# Reshaping a minibinder against a YbaB/EbfC protein

The target is a YbaB/EbfC family nucleoid-associated protein from Actinokineospora.

Target sequence: MQDPDQLIDDIERDLADTVRNAQVMQAEMATVTARVSEDGVSVEVNHMGNLTHLDLTNSAREEPTLAARILRLVAEAQAKLPDAMRAGVPSAQGTATLDVIVDQTRAMFPEPEPDEYVRGGGPVRSDDEPDDDFYSRGGLFR

Starting minibinder: PSEYLRALQRAPDAESFLAALRQVKRRGSRREKEEVRRYLVPMIESGEYSEFLERVALARLVFPR

Structure prediction before any mutation:
């Protein structure tokens, strides 16, 4: 039976190390960002996926579809977070903890599909319908 | 139960648990430390303490609600 002083000492040391390591991982995770830049628009998201930086050139500001492009670039930046987390949290590398967080982040911010309407046609937005050469009546209703 | 054991049992997070451990380490009588040992040993042997340690890191990184 282990001496109570030795047991308490061992547990205190072990827990202190665990808490310190968790704080290091939290600090590392808090610095994780992802950035995407395209044709005069640059966006950066933090580790929670929040937009923290947005740069626009003068010509980008004049685009009629700027808002949609910003939203797409944000989604692209968010999709980079899982890989950025693995690279940016070395104290958690190889742990089940990081695997859980990365998987959760990947589920929250999936890779955007290019031109989703054109490809998939799933249960679809009905707020706006692209004008194309209608081929089928099935395409009228959504 | 001593105030030290109650503090351990009521600790809402790892920092509070650690603070309570430090208090019994510094100020606890032999009898109070033995009481704490009798509480801790079953947690260690059951794996409950190991699960607690794993949750310490996870709680700081993962659980936005």
């Amino acid at each position: 039976m282990q001496d109570p002083d030795q047991l308490i000492d061992d547990i205190e040391r072990d827990l202190a190390d665990t808490v310190r390591n968790a704080q290091v991982m939290q600090a590392e995770m808090a610095t994780v960002t992802a950035r995407v830049s395209e044709d005069g628009v640059s966006v950066e998201v933090n580790h929670m996926g929040n937009l923290t930086h947005l740069d626009l050139t003068n010509s980008a500001r004049e685009e009629p579809t700027l808002a949609a492009r910003i939203l797409r670039l944000v989604a692209e930046a968010q999709a980079k977070l899982p890989d950025a987390m693995r690279a940016g949290v070395p104290s958690a590398q190889g742990t089940a903890t990081l695997d859980v967080i990365v998987d959760q982040t990947r589920a929250m911010f999936p890779e955007p599909e290019p031109d989703e309407y054109v490809r998939g046609g799933g249960p679809v937005r009905s707020d706006d319908e692209p004008d194309d050469d209608f081929y089928s009546r099935g395409g009228l209703f959504r | 139960p001593s105030e030290y054991l109650r503090a351990l049992q009521r600790a809402p997070d790892a920092e509070s648990f650690l603070a309570a451990l430090r208090q019994v380490k510094r100020r606890g009588s032999r009898r109070e430390k033995e009481e704490v040992r009798r509480y801790l040993v079953p947690m260690i042997e059951s794996g409950e303490y190991s699960e607690f340690l794993e949750r310490v890191a996870l709680a700081r990184l993962v659980f936005p609600r």

Every structure and outcome here comes from computation, and none is a laboratory measurement.

## Binder helices 2 to 4 along the target

Trial 1 puts A14D/K33R/L58F into the starting binder, and the target is predicted to find it a far looser partner. The binder's Arg33 keeps the salt bridge lysine made with target Asp5, and its Phe58 adds a contact with target Ile101. Binder position 14 now sets a charge against the target's greasy Val19, a possible cost, though the three mutations can't be judged separately.

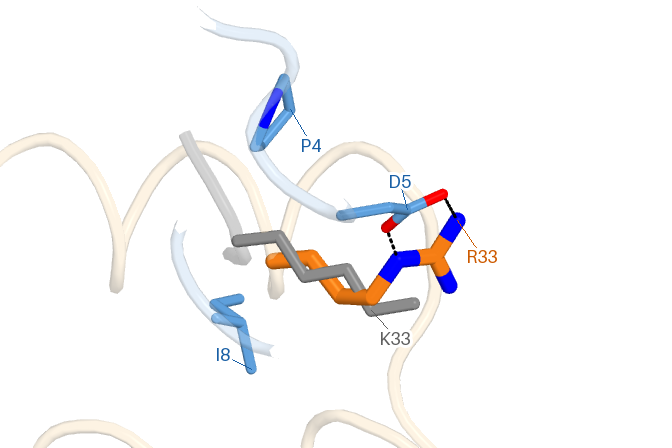
K33R beside target Pro4, Asp5 and Ile8, with the old side chain gray, the new one orange and target residues blue. Dashes in these pictures mark polar contacts in a single prediction; a bond that most other predictions lack is treated as absent in the text.

In trial 2, the K25E/E34Q/R60K variant is a weaker predicted binder than the baseline, still the starting design. The binder's Lys25 formed salt bridges with target Asp9 and Glu12, so glutamate there probably trades attraction for repulsion. Its Lys60 also loses arginine's hydrogen bond to target Gln26, while its Gln34 settles against target Pro4.

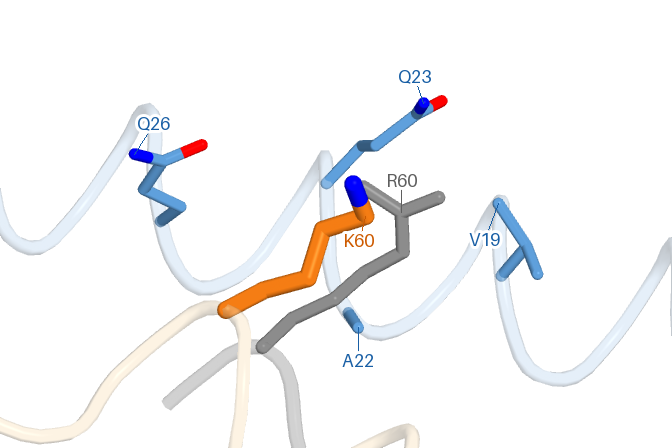
R60K with target Val19, Ala22, Gln23 and Gln26.

As for trial 3, L18R/A57Q/R60I/L61V, the binder ends up binding better in the model, and this becomes the baseline. On binder helix 2, Arg18 keeps leucine's contacts with target Leu15 and Ala16 and adds a salt bridge to Glu12. On helix 4, Gln57 reaches further than alanine, touching target Thr18 and hydrogen bonding to Thr97.

The binder's Ile60 gives up the hydrogen bond to target Gln26 but covers Val19, and its smaller Val61 sits among target Ala22, Met25, Thr97 and Ile101. The gain belongs to the four mutations together.

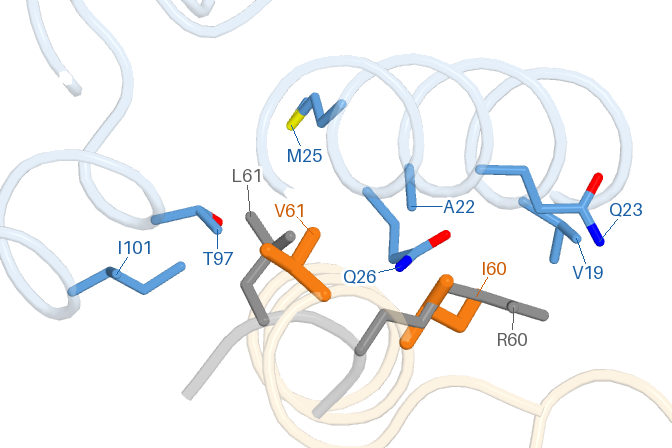
L61V and R60I among target Val19, Ala22, Gln23, Met25, Gln26, Thr97 and Ile101.

With K25A/I44M/I60F engineered in for trial 4, the target is expected to find the binder a looser partner. The binder's Ala25 can't bridge to target Asp9, and its Phe60 leaves target Ala22 and Gln23, though it gains a backbone hydrogen bond with Gln26. These losses may outweigh the binder's Met44 reaching target Leu7.

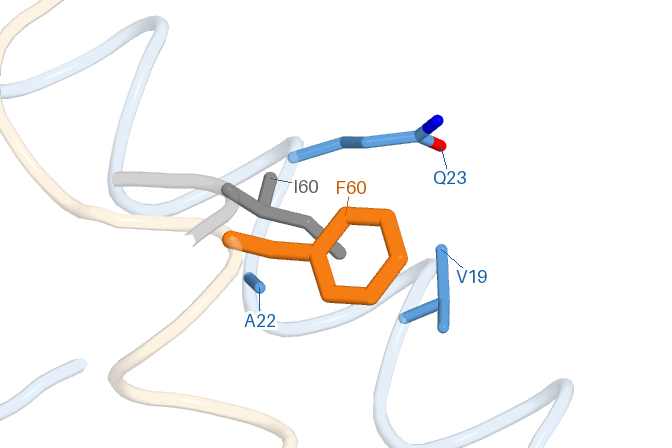
I60F near target Val19, Ala22 and Gln23.

Trial 5's V62L variant, set against the baseline, is an equivalent binder by prediction, and is not kept. The binder's Val62 rested on target Ile101, whereas leucine only grazes Ile101 and Gln104. Binder Val61 picks up target Met29 and binder Val24 loses target Ile8, which may amount to an even trade.

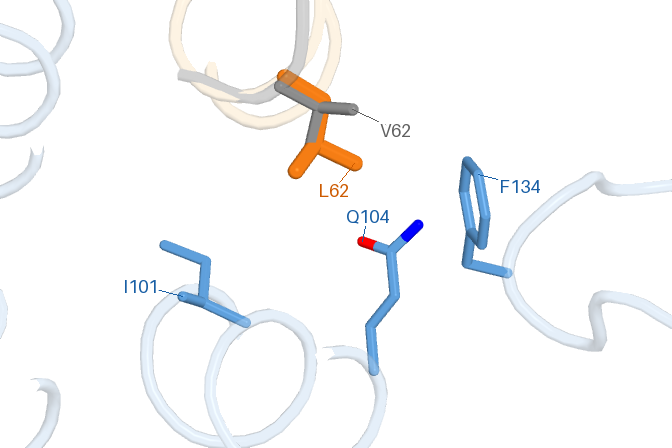
V62L with target Ile101, Gln104 and Phe134.

## The target's N-terminus and first helix

Trial 6 brings V24W/R37M/L40S, and predicted binding ends up far worse. The binder's Val24 touched target Ile8, but tryptophan finds no lasting contact, and binder Val36 loses Ile8 as well. The large ring may disrupt the fit around that residue. The binder's Met37 also drops arginine's hydrogen bond to the backbone of target Gln2, while its Ser40, like the leucine before it, only skims the target.

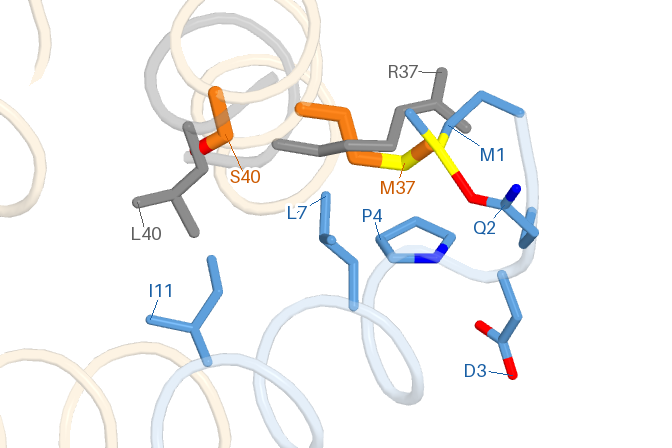
R37M and L40S beside target Met1, Gln2, Asp3, Pro4, Leu7 and Ile11.

Give the binder L53F alone, as trial 7 does, and the target is predicted to find it a much looser partner. The binder's Leu53 lay against target Thr18. Phenylalanine touches Asp14 and Leu15 too, but binder Val36 again loses target Ile8. Perhaps the ring is too bulky for the helices to seat properly. Touching more of the target need not mean fitting it better.

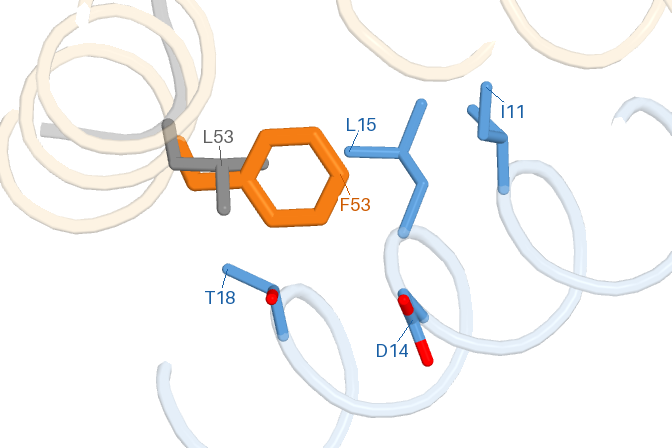
L53F against target Ile11, Asp14, Leu15 and Thr18.

The R37F variant of trial 8 is computed to bind about as well as the baseline, which stays in place. The binder's Arg37 hydrogen bonded to the backbone of target Gln2 and touched Pro4 and Leu7. Phenylalanine gives up that bond and spreads from Met1 through Pro4, still touching Leu7. Broader surface contact apparently compensates.

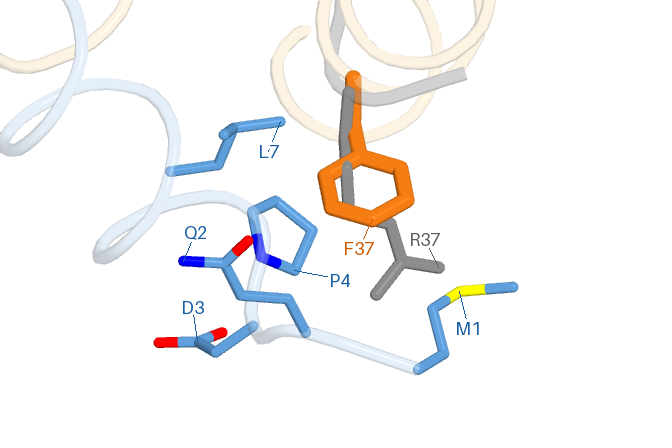
R37F with target Met1, Gln2, Asp3, Pro4 and Leu7.

As for L21R/K33H/I44A/L53E in trial 9, modelled binding is far worse. The model can't place this variant reliably, so only the old contacts offer clues. The binder's Leu21, Ile44 and Leu53 covered target Ile8, Ile11 and Thr18 between them, and its Lys33 paired with target Asp5. Charging or shrinking those hydrophobic side chains plausibly dismantles the binding face.

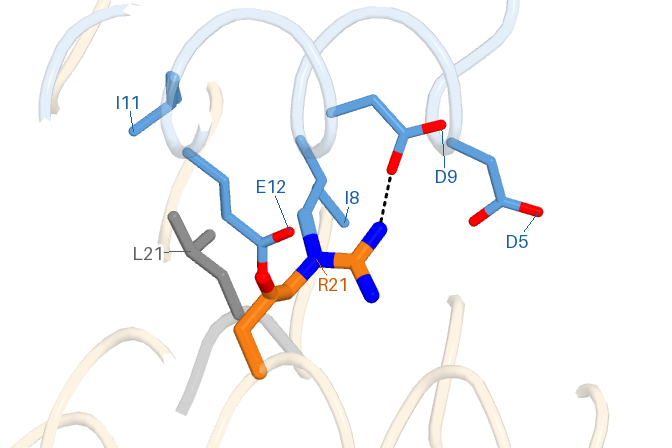
L21R near target Asp5, Ile8, Asp9, Ile11 and Glu12.

If F17K/K33Y/V36W is built in for trial 10, the target is expected to find a far looser partner. Again, no trustworthy arrangement emerges. In the baseline, binder Phe17 meets target Leu15, binder Val36 meets target Ile8, and binder Lys33 bridges to target Asp5. Lysine is a poor match for leucine, tyrosine has no positive charge, and tryptophan may not fit valine's space.

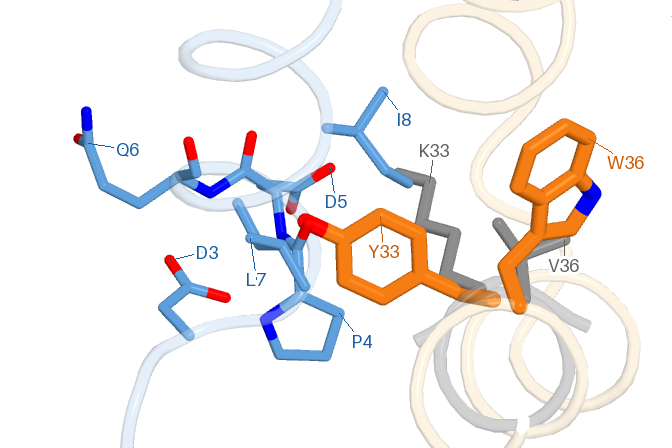
K33Y and V36W, laid onto the earlier design's pose, with target Asp3, Pro4, Asp5, Gln6, Leu7 and Ile8.

## Binder helix 4 and its neighbours

In trial 11, the E34D/L40A/E54L variant is a stronger predicted binder than the baseline and replaces it. Binder positions 34 and 40 only brush the target, before and after. The visible change is at 54, where glutamate hardly reached target Ala96 and leucine lies against both Ala96 and Thr97. Binder Gln57 also gains a hydrogen bond to the backbone of target Thr18. A nonpolar side chain plausibly suits the methyl groups of Ala96 and Thr97, though Leu54 is not tested alone.

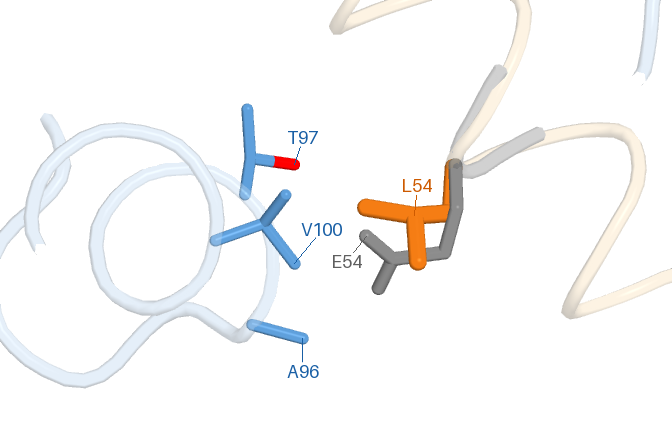
E54L beside target Ala96, Thr97 and Val100, with the old binder laid onto the new pose.

With trial 12's I44F/R55D/I60H/V61Y, the binder ends up far worse in predicted binding, and its position on the target is uncertain. The binder's Ile44 touched target Ile11, its Ile60 covered target Val19, Ala22 and Gln23, and its Val61 nestled among target Ala22, Met25, Met29 and Ile101. Rings at all three sites may crowd the interface. Binder Arg55 had no stable target contact to lose.

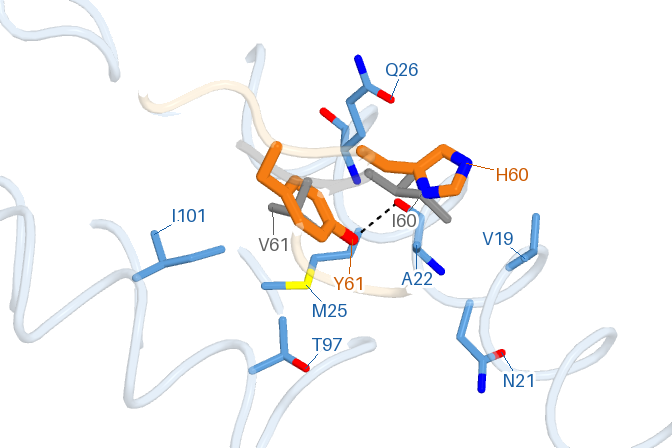
V61Y and I60H among target Val19, Asn21, Ala22, Met25, Gln26, Thr97 and Ile101.

Trial 13 engineers V62L into the current baseline, and the target is predicted to find it a tighter partner, so it is carried forward. The binder's Leu62 rests on target Ile101 as valine did, and its Val61 gains target Gln26. These small shifts don't really explain the improvement. The same mutation was neutral in trial 5, so its value may depend on the mutations adopted since.

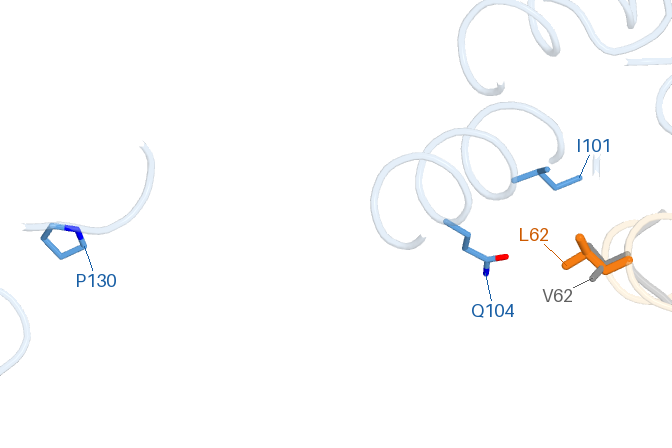
V62L with target Ile101, Gln104 and Pro130.

Set against this baseline, the R18S/Y49A/V61R variant of trial 14 is a much weaker binder in the model, which offers no dependable complex. The binder's Ser18 is too short and uncharged to reproduce arginine's salt bridge with target Glu12. Its Ala49 lacks the ring that met target Ile11 and the hydroxyl that bonded to Asp14. Its Arg61 would bring a charge to target Met29 and Ile101. Any of these could contribute.

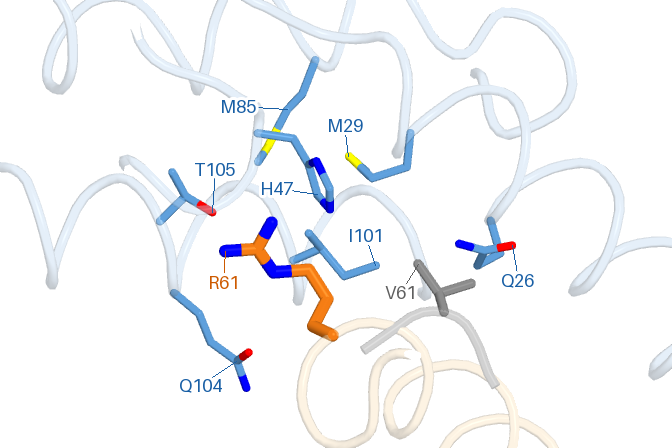
V61R, laid onto the earlier design's pose, with target Gln26, Met29, His47, Met85, Ile101, Gln104 and Thr105.

## Around target Thr18 and Thr97

As for R30I/Y49M/Q57W, trial 15, computed binding ends up far worse. The binder's Trp57 touches the same target residues as glutamine but loses the hydrogen bonds to Thr97 and the Thr18 backbone. Its Met49 keeps target Ile11 without tyrosine's bond to Asp14, and its Ile30 lets go of target Pro4. The lost hydrogen bonds are a likely cost.

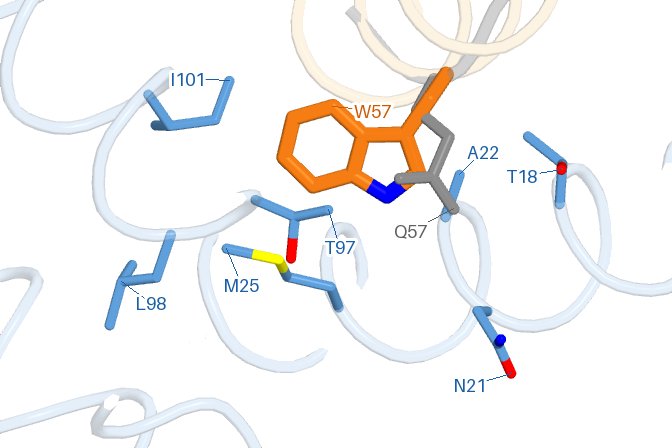
Q57W among target Thr18, Asn21, Ala22, Met25, Thr97, Leu98 and Ile101.

When trial 16 installs L54E/Q57R/L62V, the target is expected to find a far looser partner. Two of these undo adopted mutations: binder Glu54 hydrogen bonds to target Thr97 but leaves Ala96, while binder Val62 still touches target Ile101. The binder's Arg57 occupies glutamine's site without its hydrogen bonds, and its Tyr49 shifts its bond from target Asp14 to the Ile11 backbone. Filling the space at 57 may not be enough.

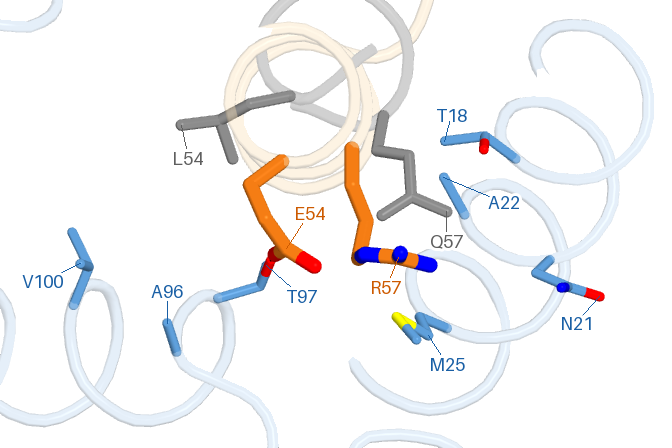
Q57R and L54E with target Thr18, Asn21, Ala22, Met25, Ala96, Thr97 and Val100.

Trial 17's Q57E variant is a weaker predicted binder than the baseline. The binder's Glu57 keeps the hydrogen bond to target Thr97 but loses Met25 and the bond to the Thr18 backbone. Glutamate has nearly glutamine's shape, yet it is charged and lacks the amide NH2 that can donate to a backbone carbonyl, which probably explains the drop. New contacts with Leu140 and Phe141 in the target's tail don't make up for it.

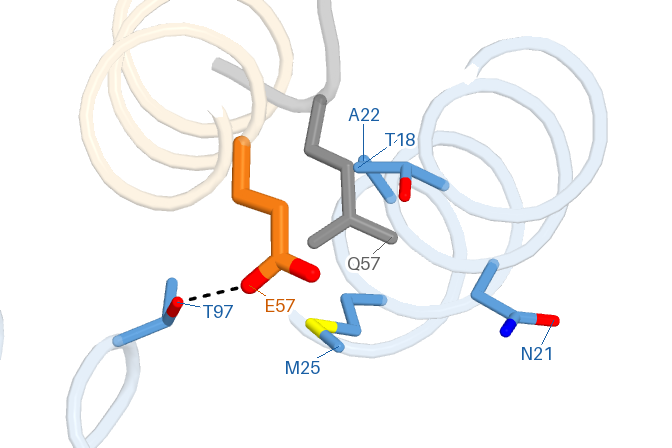
Q57E beside target Thr18, Asn21, Ala22, Met25 and Thr97.

## What this target wants

The best design comes from trial 13 and carries L18R/E34D/L40A/E54L/A57Q/R60I/L61V/V62L. It is predicted to bind far better than the starting design, with a confidently modelled interface.

Final sequence: PSEYLRALQRAPDAESFRAALRQVKRRGSRREKDEVRRYAVPMIESGEYSEFLLRVQLAIVLFPR

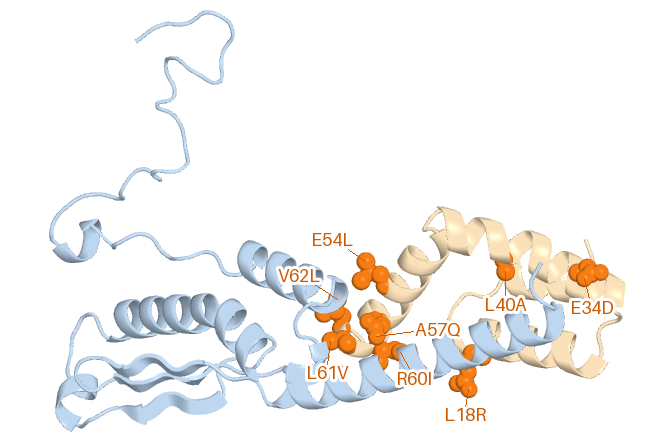
The final complex, with the target pale blue, the binder pale orange and side chains that differ from the start as orange spheres.

The predictions favor a fitted hydrophobic face along the target's first helix. Binder Leu21, Val24 and Val36 cover target Ile8, binder Ile44 and Tyr49 cover Ile11, binder Phe17 and Phe52 cover Leu15, and binder Leu53 meets Thr18. Beside that face, they favor positive charges at binder positions 18, 22, 25 and 33, opposite target Glu12, Asp9 and Asp5, and a tyrosine at 49 to hydrogen bond with Asp14.

On binder helix 4, they favor glutamine at 57, linking the target's Thr18 backbone to Thr97. Around it they favor aliphatic side chains: Leu54 for target Ala96 and Thr97, Ile60 for Val19 and Ala22, and Leu58, Val61 and Leu62 around Ile101. Binder position 37 accepts arginine or phenylalanine about equally.

They disfavor phenylalanine at binder position 53 and glutamate at 57, each tested alone. From combined mutations, and so less certainly, they also argue against acids facing the target's acidic residues, charges within the hydrophobic face, and large rings in place of the binder's compact valines and isoleucines.